Client: The target is a STAS domain-containing protein from Nocardia, with this sequence: MTDFRSTSRVSATGATPTCVIAGEIDIRTVEGFRSTLLGALRSGEPAIVDLTRVTFFGVAGLRALVEARDYAAAQQISMWIIGSHCVERLLVVAGLGDDFGIRR

The starting binder is: GISKKDLKEVKKLFIEALNEPTIESLFKLEAKLDEMFEELEEEEESIKYLLKILLDAFEIIKFLFEKYKKISESQKKEILKIIDEAIEKID

Modelled complex:
């Protein structure tokens, strides 16, 4: 039950690339998740991180998202999340529900 | 396996830590979770998933204590809901 997958795609308009992430984000998978997030931000272009296929999202994943957000802010890069229920639930519980520009 | 007594005790310790997040209450909860996790590899997948959820709930409490030094009533309610939902799936 612990796997992690990521893909990257450009939206139909070509304006903002979307990083699609699936599976479980926990202590075993978080380093791959972290590297994927930072990789999506490396271009300096706004990034959409699609977490709708994430089925488990623990505090390790939350810390990685905060780290990526801080990096993006420091580089003046816009980052948005498309969350699944479990991701959105954890963000709200953590008091960070408004911090990531959650989109549908 | 994990007994109903274990589940009742760990839930009691979660409630104590949520109501009064202190080094002592967090230590007691951690110790109970460590005891419950000792033979994780021998458990059914549903039990392993329950324990994963309980451990993550403990990490949420630690995160909130580190960040805010307190846990709001809405946060307590949501964390307990997560725990209760996970326990109910064991049936």
């Amino acid at each position: 039950m612990t796997d992690f997958r990521s893909t990257s795609r450009v939206s139909a308009t070509g304006a903002t690339p979307t990083c699609v992430i699936a599976g479980e984000i926990d202590i075993r998978t978080v380093e791959g998740f972290r590297s994927t997030l930072l990789g999506a931000l490396r271009s300096g272009e706004p990034a959409i991180v699609d977490l709708t296929r994430v089925t488990f999202f623990g505090v390790a994943g939350l810390r990685a998202l905060v780290e990526a957000r801080d990096y993006a802010a420091a580089q003046q890069i816009s980052m948005w999340i498309i969350g699944s229920h479990c991701v959105e639930r954890l963000l709200v519980v953590a008091g960070l529900g408004d911090d990531f520009g959650i989109r549908r | 396996g994990i007994s109903k007594k274990d589940l009742k005790e760990v839930k009691k310790l979660f409630i104590e830590a949520l109501n009064e997040p202190t080094i002592e209450s967090l230590f007691k909860l951690e110790a109970k979770l460590d005891e419950m996790f000792e033979e994780l590899e021998e458990e059914e997948e549903s039990i392993k998933y329950l324990l994963k959820i309980l451990l993550d709930a403990f990490e949420i409490i630690k995160f909130l204590f580190e960040k805010y030094k307190k846990i709001s009533e809405s946060q307590k309610k949501e964390i307990l809901k997560i725990i209760d939902e996970a326990i109910e799936k064991i049936d």

Consultant: Every structure and outcome here is a computed prediction, not a laboratory measurement.

Client: Does changing the binder's Phe63 to His leave binding intact?

Consultant: No, it is predicted to impair binding severely. Phe63, on the binder's third helix, rests against the target's Val59, Leu62, Arg63 and Ala94. With His, there is no reliable bound arrangement. A smaller, polar ring probably suits this largely greasy patch poorly.

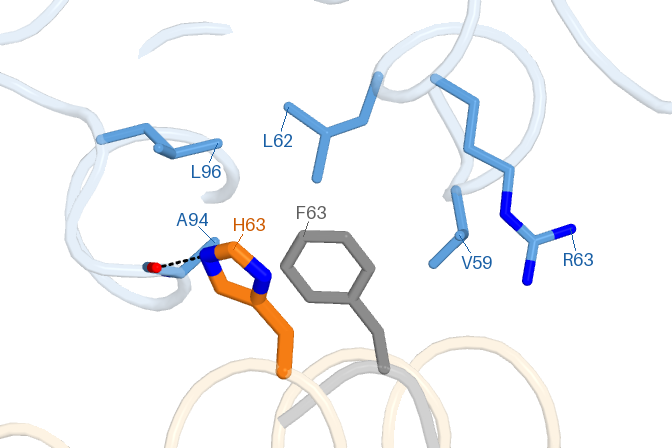
Phe63 to His beside target Val59, Leu62, Arg63, Ala94 and Leu96, with the old side chain gray, the new one orange and target residues blue. These views use one predicted model apiece and draw its polar contacts as dashes; the text counts only contacts that most of the models share.

Client: Asp56 to Glu together with Ser72 to Leu would impair recognition of the target. True?

Consultant: True, predicted recognition falls sharply, and the binder's placement becomes uncertain. Its Asp56, in helix 3, sits against target Phe56 and Gly58 and hydrogen-bonds to the backbone of Val59. Its Ser72 lies in a loop without lasting target contact. The longer Glu may overshoot that backbone, though the loop change could also be responsible.

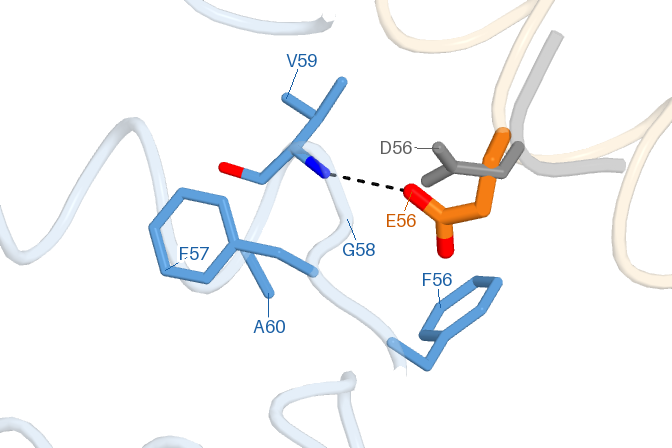
Asp56 to Glu, with target Phe56, Gly58, Val59 and neighbors.

Client: For the variant with Asp56 to Ala and Gln75 to Met, which way does binding move?

Consultant: Steeply downward in the prediction, with no dependable docking. Neither new side chain can replace the original hydrogen bond: binder Asp56 to the backbone of target Val59, and binder Gln75, in helix 4, to that of target Val93. Either loss could matter.

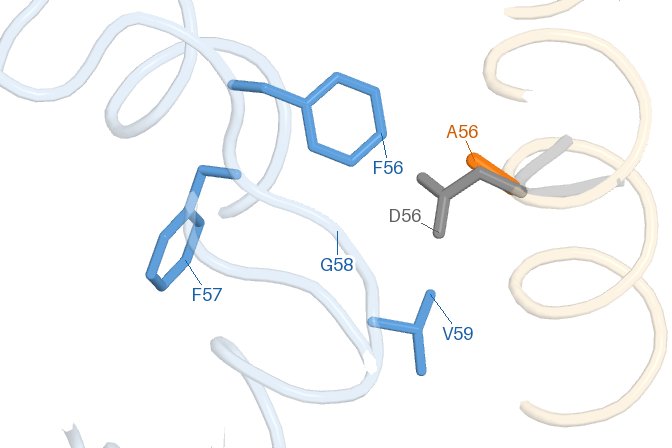
Asp56 to Ala, laid onto the earlier design's pose, with target Phe56, Phe57, Gly58 and Val59.

Client: How would you describe the impact of Glu66 to Leu?

Consultant: Negative, most likely. In helix 3, the binder's Glu66 forms a salt bridge with target Arg63, whereas Leu finds no stable partner. Losing that charge pairing plausibly explains the decline.

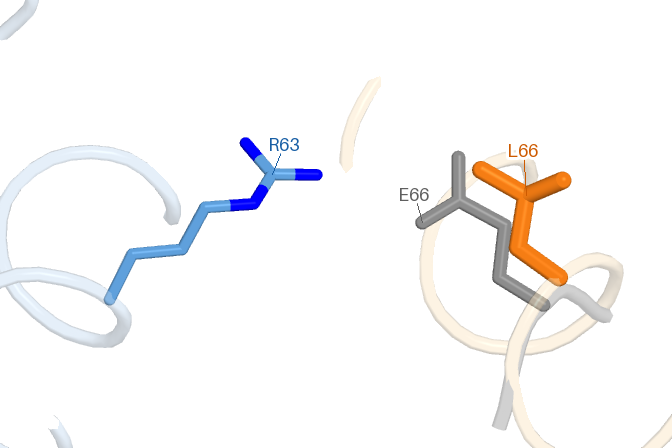
Glu66 to Leu, with target Arg63.

Client: Does Tyr68 to Phe with Glu78 to Lys sacrifice binding strength?

Consultant: Yes, a great deal of predicted strength, and the complex is no longer well defined. Binder Tyr68, in helix 3, hydrogen-bonds to the backbone of target Ala94, and Phe lacks the necessary hydroxyl. Binder Glu78, in helix 4, pairs with target Arg89 and touches Val93; Lys would bring a repelling charge. The two effects cannot be separated.

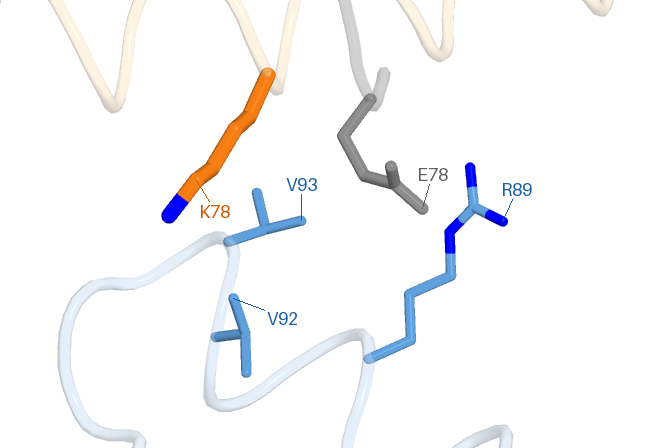
Glu78 to Lys, with target Arg89, Val92 and Val93.

Client: Does Ile82 to Val weaken or strengthen the association?

Consultant: It greatly weakens the modelled association, leaving no trustworthy pose. Ile82, in the binder's helix 4, leans on target Arg89. Val is only one carbon smaller, so this contact hardly explains such a large drop.

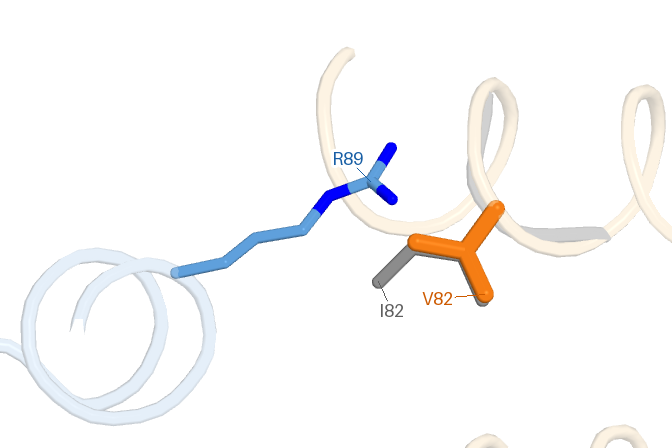
Ile82 to Val, laid onto the earlier design's pose, with target Arg89.

Client: Does Leu64 to Phe plus Glu66 to Trp leave binding intact?

Consultant: No, predicted binding is badly impaired, and the binder has no clear position. In its helix 3, Leu64 contacts target Ala94 and Glu66 pairs with target Arg63. The variant gives up that salt bridge and adds bulky rings that may crowd the interface.

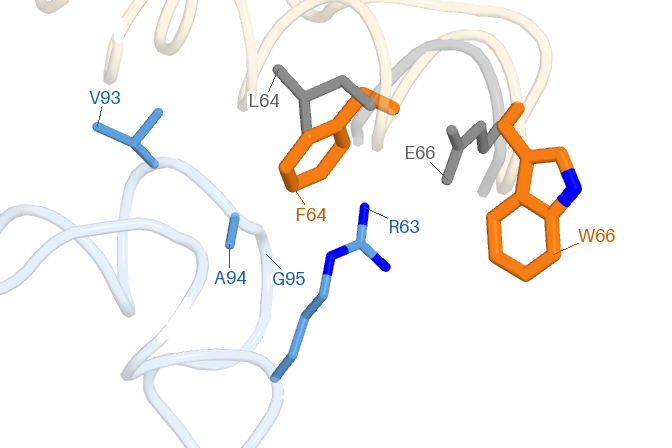
Leu64 to Phe and Glu66 to Trp, laid onto the earlier design's pose, with target Arg63, Val93, Ala94 and Gly95.

Client: Tyr68 to Leu would impair recognition. True?

Consultant: True, and heavily so in the prediction, which yields no convincing complex. Like the earlier Phe, Leu cannot make the binder's hydrogen bond to the backbone of target Ala94. This change stands alone, so Tyr68 itself seems important, through its hydroxyl, its ring or both.

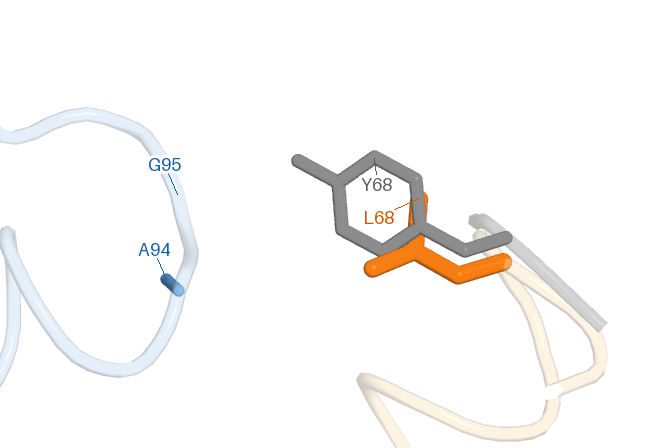
Tyr68 to Leu, with target Ala94 and Gly95.

Client: Which direction does binding take with Asp56 to Asn?

Consultant: Upward: predicted binding improves, and this becomes the parent sequence. Binder Asn56 keeps the contacts with target Phe56 and Gly58 and the hydrogen bond to the Val59 backbone, so contacts alone don't explain the gain. Unlike Glu or Ala, Asn retains Asp's reach, and its neutral amide may be easier to bury.

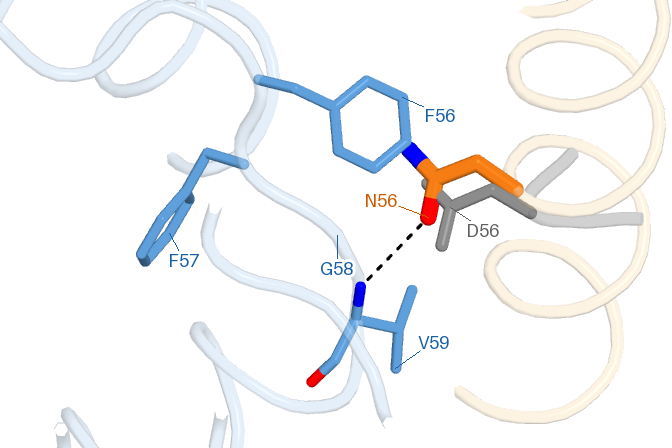
Asp56 to Asn, with target Phe56, Phe57, Gly58 and Val59.

Client: What is the impact of Leu64 to Ile with Lys81 to Glu?

Consultant: Positive, most likely, and both join the parent sequence. Binder Leu64 presses on target Ala94, while Ile only grazes Val93 and Ala94. Binder residue 81, in helix 4, just brushes target Arg89 either way, but Glu may relieve repulsion. Elsewhere, binder Phe63 gains contact with target Leu96, and binder Glu78 packs against Arg89. Neither change can take sole credit.

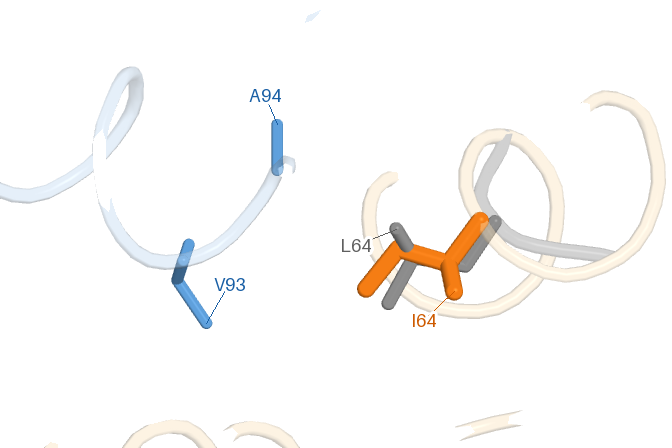
Leu64 to Ile, with target Val93 and Ala94.

Client: Does Tyr49 to Phe with Ile79 to Phe sacrifice strength?

Consultant: Yes, the predicted loss is large, with no credible binding mode. Binder Tyr49, in helix 3, lies against target Phe56, and binder Ile79, in helix 4, against target Val93. The first change removes a hydroxyl, while the second adds bulk that may not fit; either could be the cause.

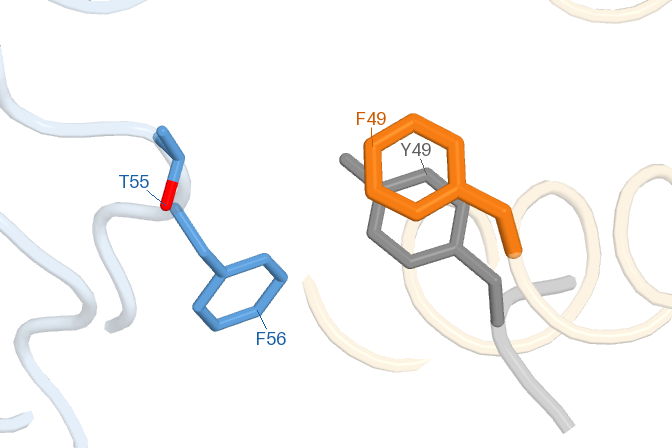
Tyr49 to Phe, with target Thr55 and Phe56.

Client: Does Tyr49 to Asn with Lys52 to Leu weaken or strengthen the association?

Consultant: It is expected to weaken it drastically. Both original binder residues, in helix 3, touch target Phe56, and Lys52 also forms salt bridges with target Glu24 and Asp26. Neither replacement holds a contact. This loop region of the target appears to favor a ring, a positive charge or both.

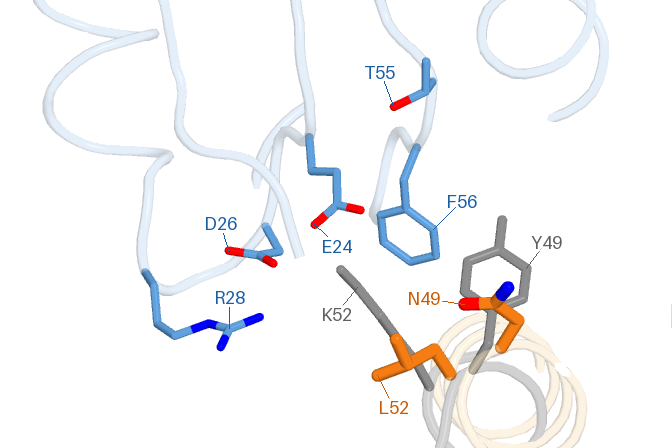
Lys52 to Leu and Tyr49 to Asn, with target Glu24, Asp26, Arg28, Thr55 and Phe56.

Client: Does Ser25 to Thr leave binding intact?

Consultant: Yes, predicted binding is essentially untouched. This position in the binder's helix 2 has no sustained target contact with either residue, and the parent sequence keeps Ser.

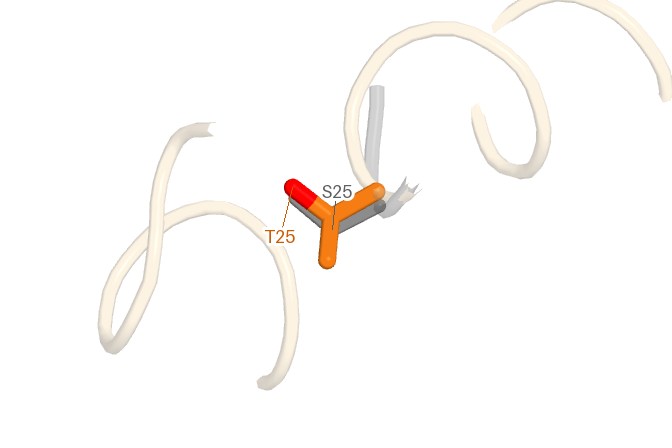
Ser25 to Thr, with no target residue near enough to draw.

Client: Ile60 to Val with Phe63 to Met would impair recognition. True?

Consultant: True, modelled recognition is far poorer. In binder helix 3, Ile60 reaches target Val59 and Leu90, but Val reaches only Val59. Met63 keeps target Leu62 and Ala94 while losing Val59, Arg63 and Leu96. Binder Tyr68 also loses its hydrogen bond to Ala94. Together, the smaller side chains seem to underfill the hydrophobic patch.

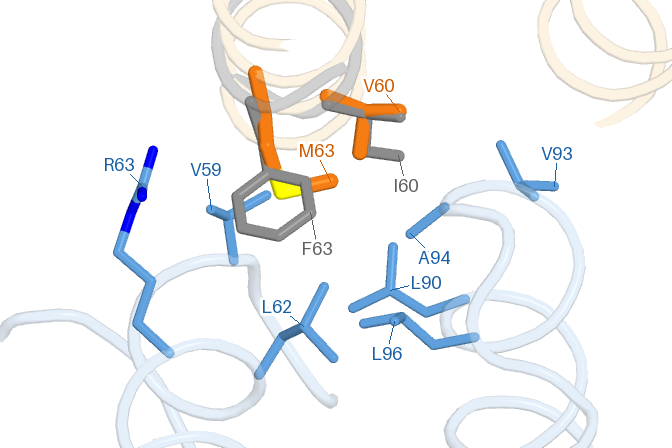
Phe63 to Met and Ile60 to Val, with target Val59, Leu62, Arg63, Leu90, Val93, Ala94 and Leu96.

Client: Which way does binding go with Ile60 to Leu and Lys67 to Arg?

Consultant: Upward, by prediction, and both enter the parent sequence. Binder Leu60 retains target Val59 and Leu90 and adds Val93 and Ala94. Further along helix 3, Lys67 skims target Leu96, while Arg sits near the like-charged target Arg69. Binder Glu78 stops packing against target Arg89. Leu's broader reach is the likelier benefit, but no variant isolates it.

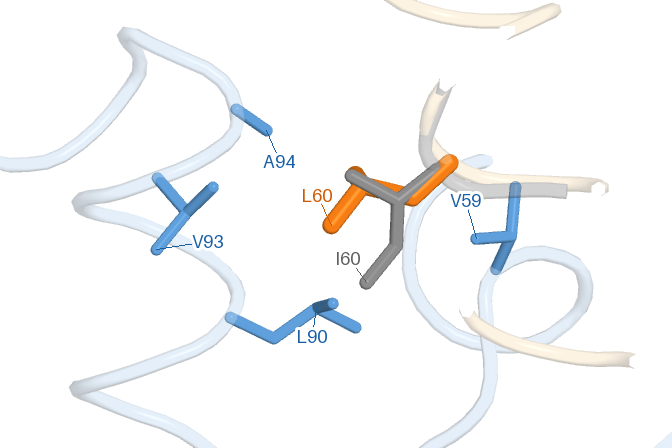
Ile60 to Leu, with target Val59, Leu90, Val93 and Ala94.

Client: How would you describe the impact of Lys52 to Arg?

Consultant: Negligible, most likely, so Lys stays. The binder's Arg keeps the salt bridges to target Glu24 and Asp26 and the contact with Phe56, though it packs less against Asp26. Either positive side chain seems to serve.

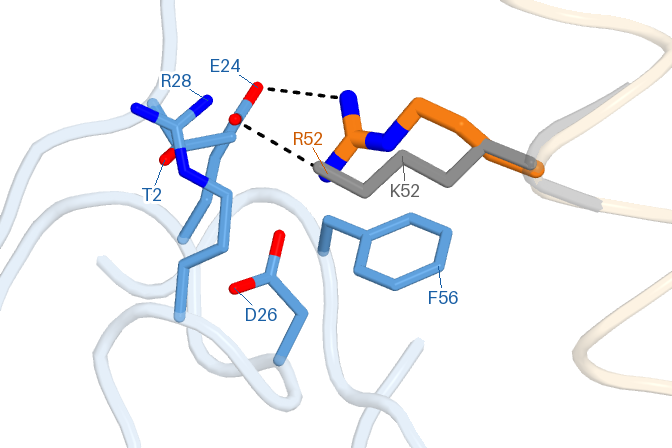
Lys52 to Arg, with target Glu24, Asp26, Phe56 and neighbors.

Client: Does Lys12 to Asp with Glu59 to Tyr sacrifice strength?

Consultant: No, predicted strength is preserved, though neither change is adopted. Binder residue 12, in helix 1, has no persistent target contact either way. In helix 3, Tyr59 rests on target Val59 just as Glu does.

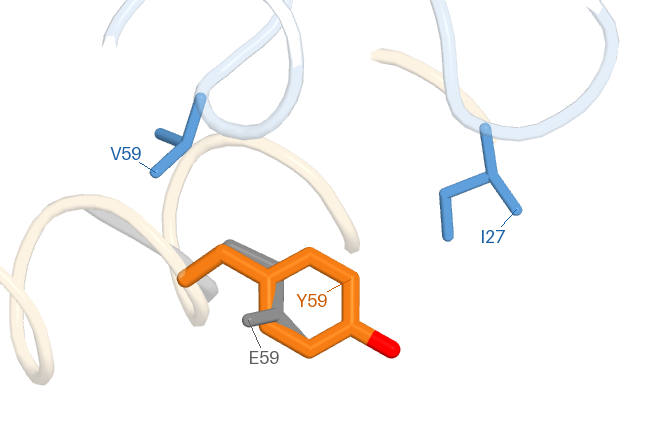
Glu59 to Tyr, with target Ile27 and Val59.

Client: Does Glu59 to Tyr with Lys89 to Glu weaken or strengthen the association?

Consultant: Neither, according to the prediction, and the parent sequence stands. Binder Tyr59 again meets target Val59, and binder residue 89, in helix 4, engages the target in neither form. Both variants suggest that the binder's position 59 is tolerant.

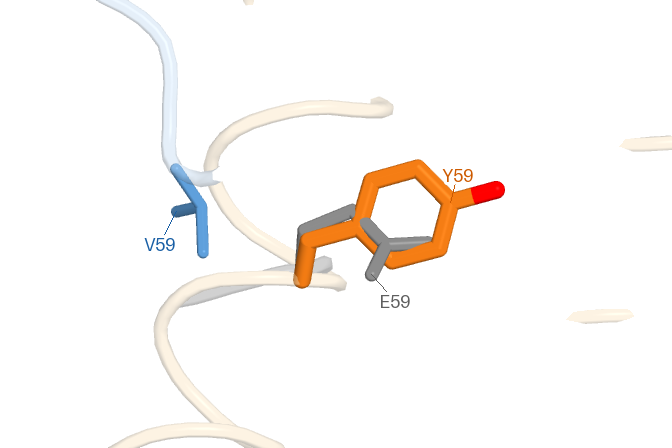
Glu59 to Tyr, with target Val59.

Client: Does Lys62 to Ile leave binding intact?

Consultant: Yes, expected binding is about the same, and Lys is retained. In the binder's helix 3, Lys62 has no firm target contact, and Ile merely brushes target Arg63, apparently too lightly to matter.

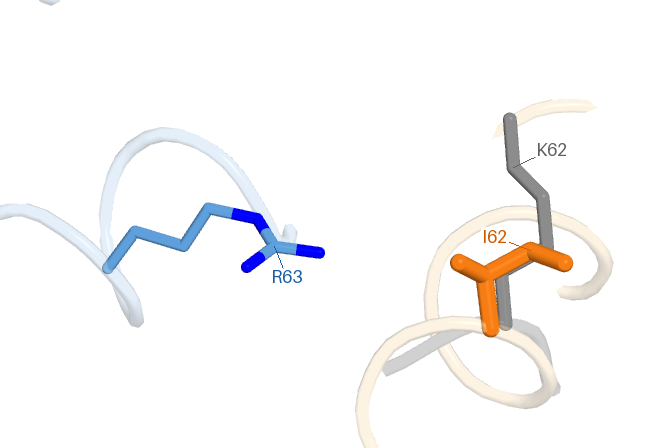
Lys62 to Ile, with target Arg63.

Client: Which design comes out best overall?

Consultant: The one carrying Asp56 to Asn, Ile60 to Leu, Leu64 to Ile, Lys67 to Arg and Lys81 to Glu. It is predicted to bind far better than the starting binder, with a confidently modelled interface. Its sequence is: GISKKDLKEVKKLFIEALNEPTIESLFKLEAKLDEMFEELEEEEESIKYLLKILLNAFELIKFIFERYKKISESQKKEILEIIDEAIEKID

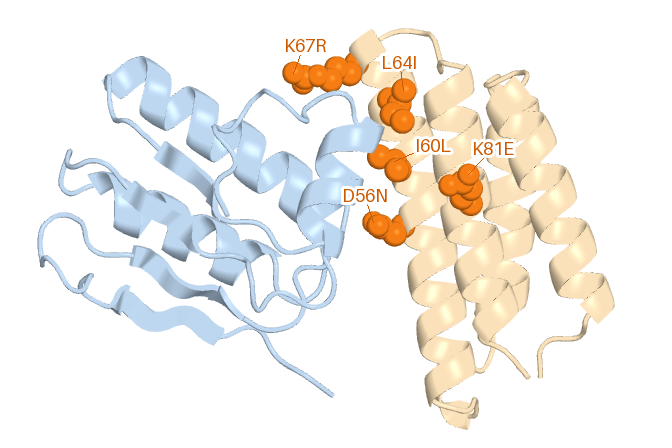
The whole final complex, with the target pale blue, the binder pale orange and side chains that differ from the start as orange spheres.

Client: What does this target want from a binder?

Consultant: The predictions favor a well-filled hydrophobic center, presented by binder helices 3 and 4. Binder Phe63 and Leu60 together cover target Val59, Leu62, Leu90, Val93, Ala94 and Leu96, supported by binder Ile64 and Ile79. To the sides, binder Tyr49 meets target Phe56, and binder Ile82 meets target Arg89.

They also favor polar side chains that reach the target's backbone: a short, neutral Asn56 for target Val59, Tyr68 for target Ala94 and Gly95, and Gln75 for target Val93, although Gln75 is never changed alone. Around these, charges should be complementary: Lys or Arg at binder position 52 for target Glu24 and Asp26, Glu66 for target Arg63, and Glu78 and Glu85 for target Arg89. Binder positions 12, 25, 59, 62 and 89 tolerate the replacements tried.

In the binder, the predictions argue against a polar ring at 63, shortening Ile82, replacing Tyr68 or giving up the acid at 66. Paired changes also counsel against shrinking 60 and 63 together, adding rings at 64 or 79, and removing or reversing the charges at 52 and 78.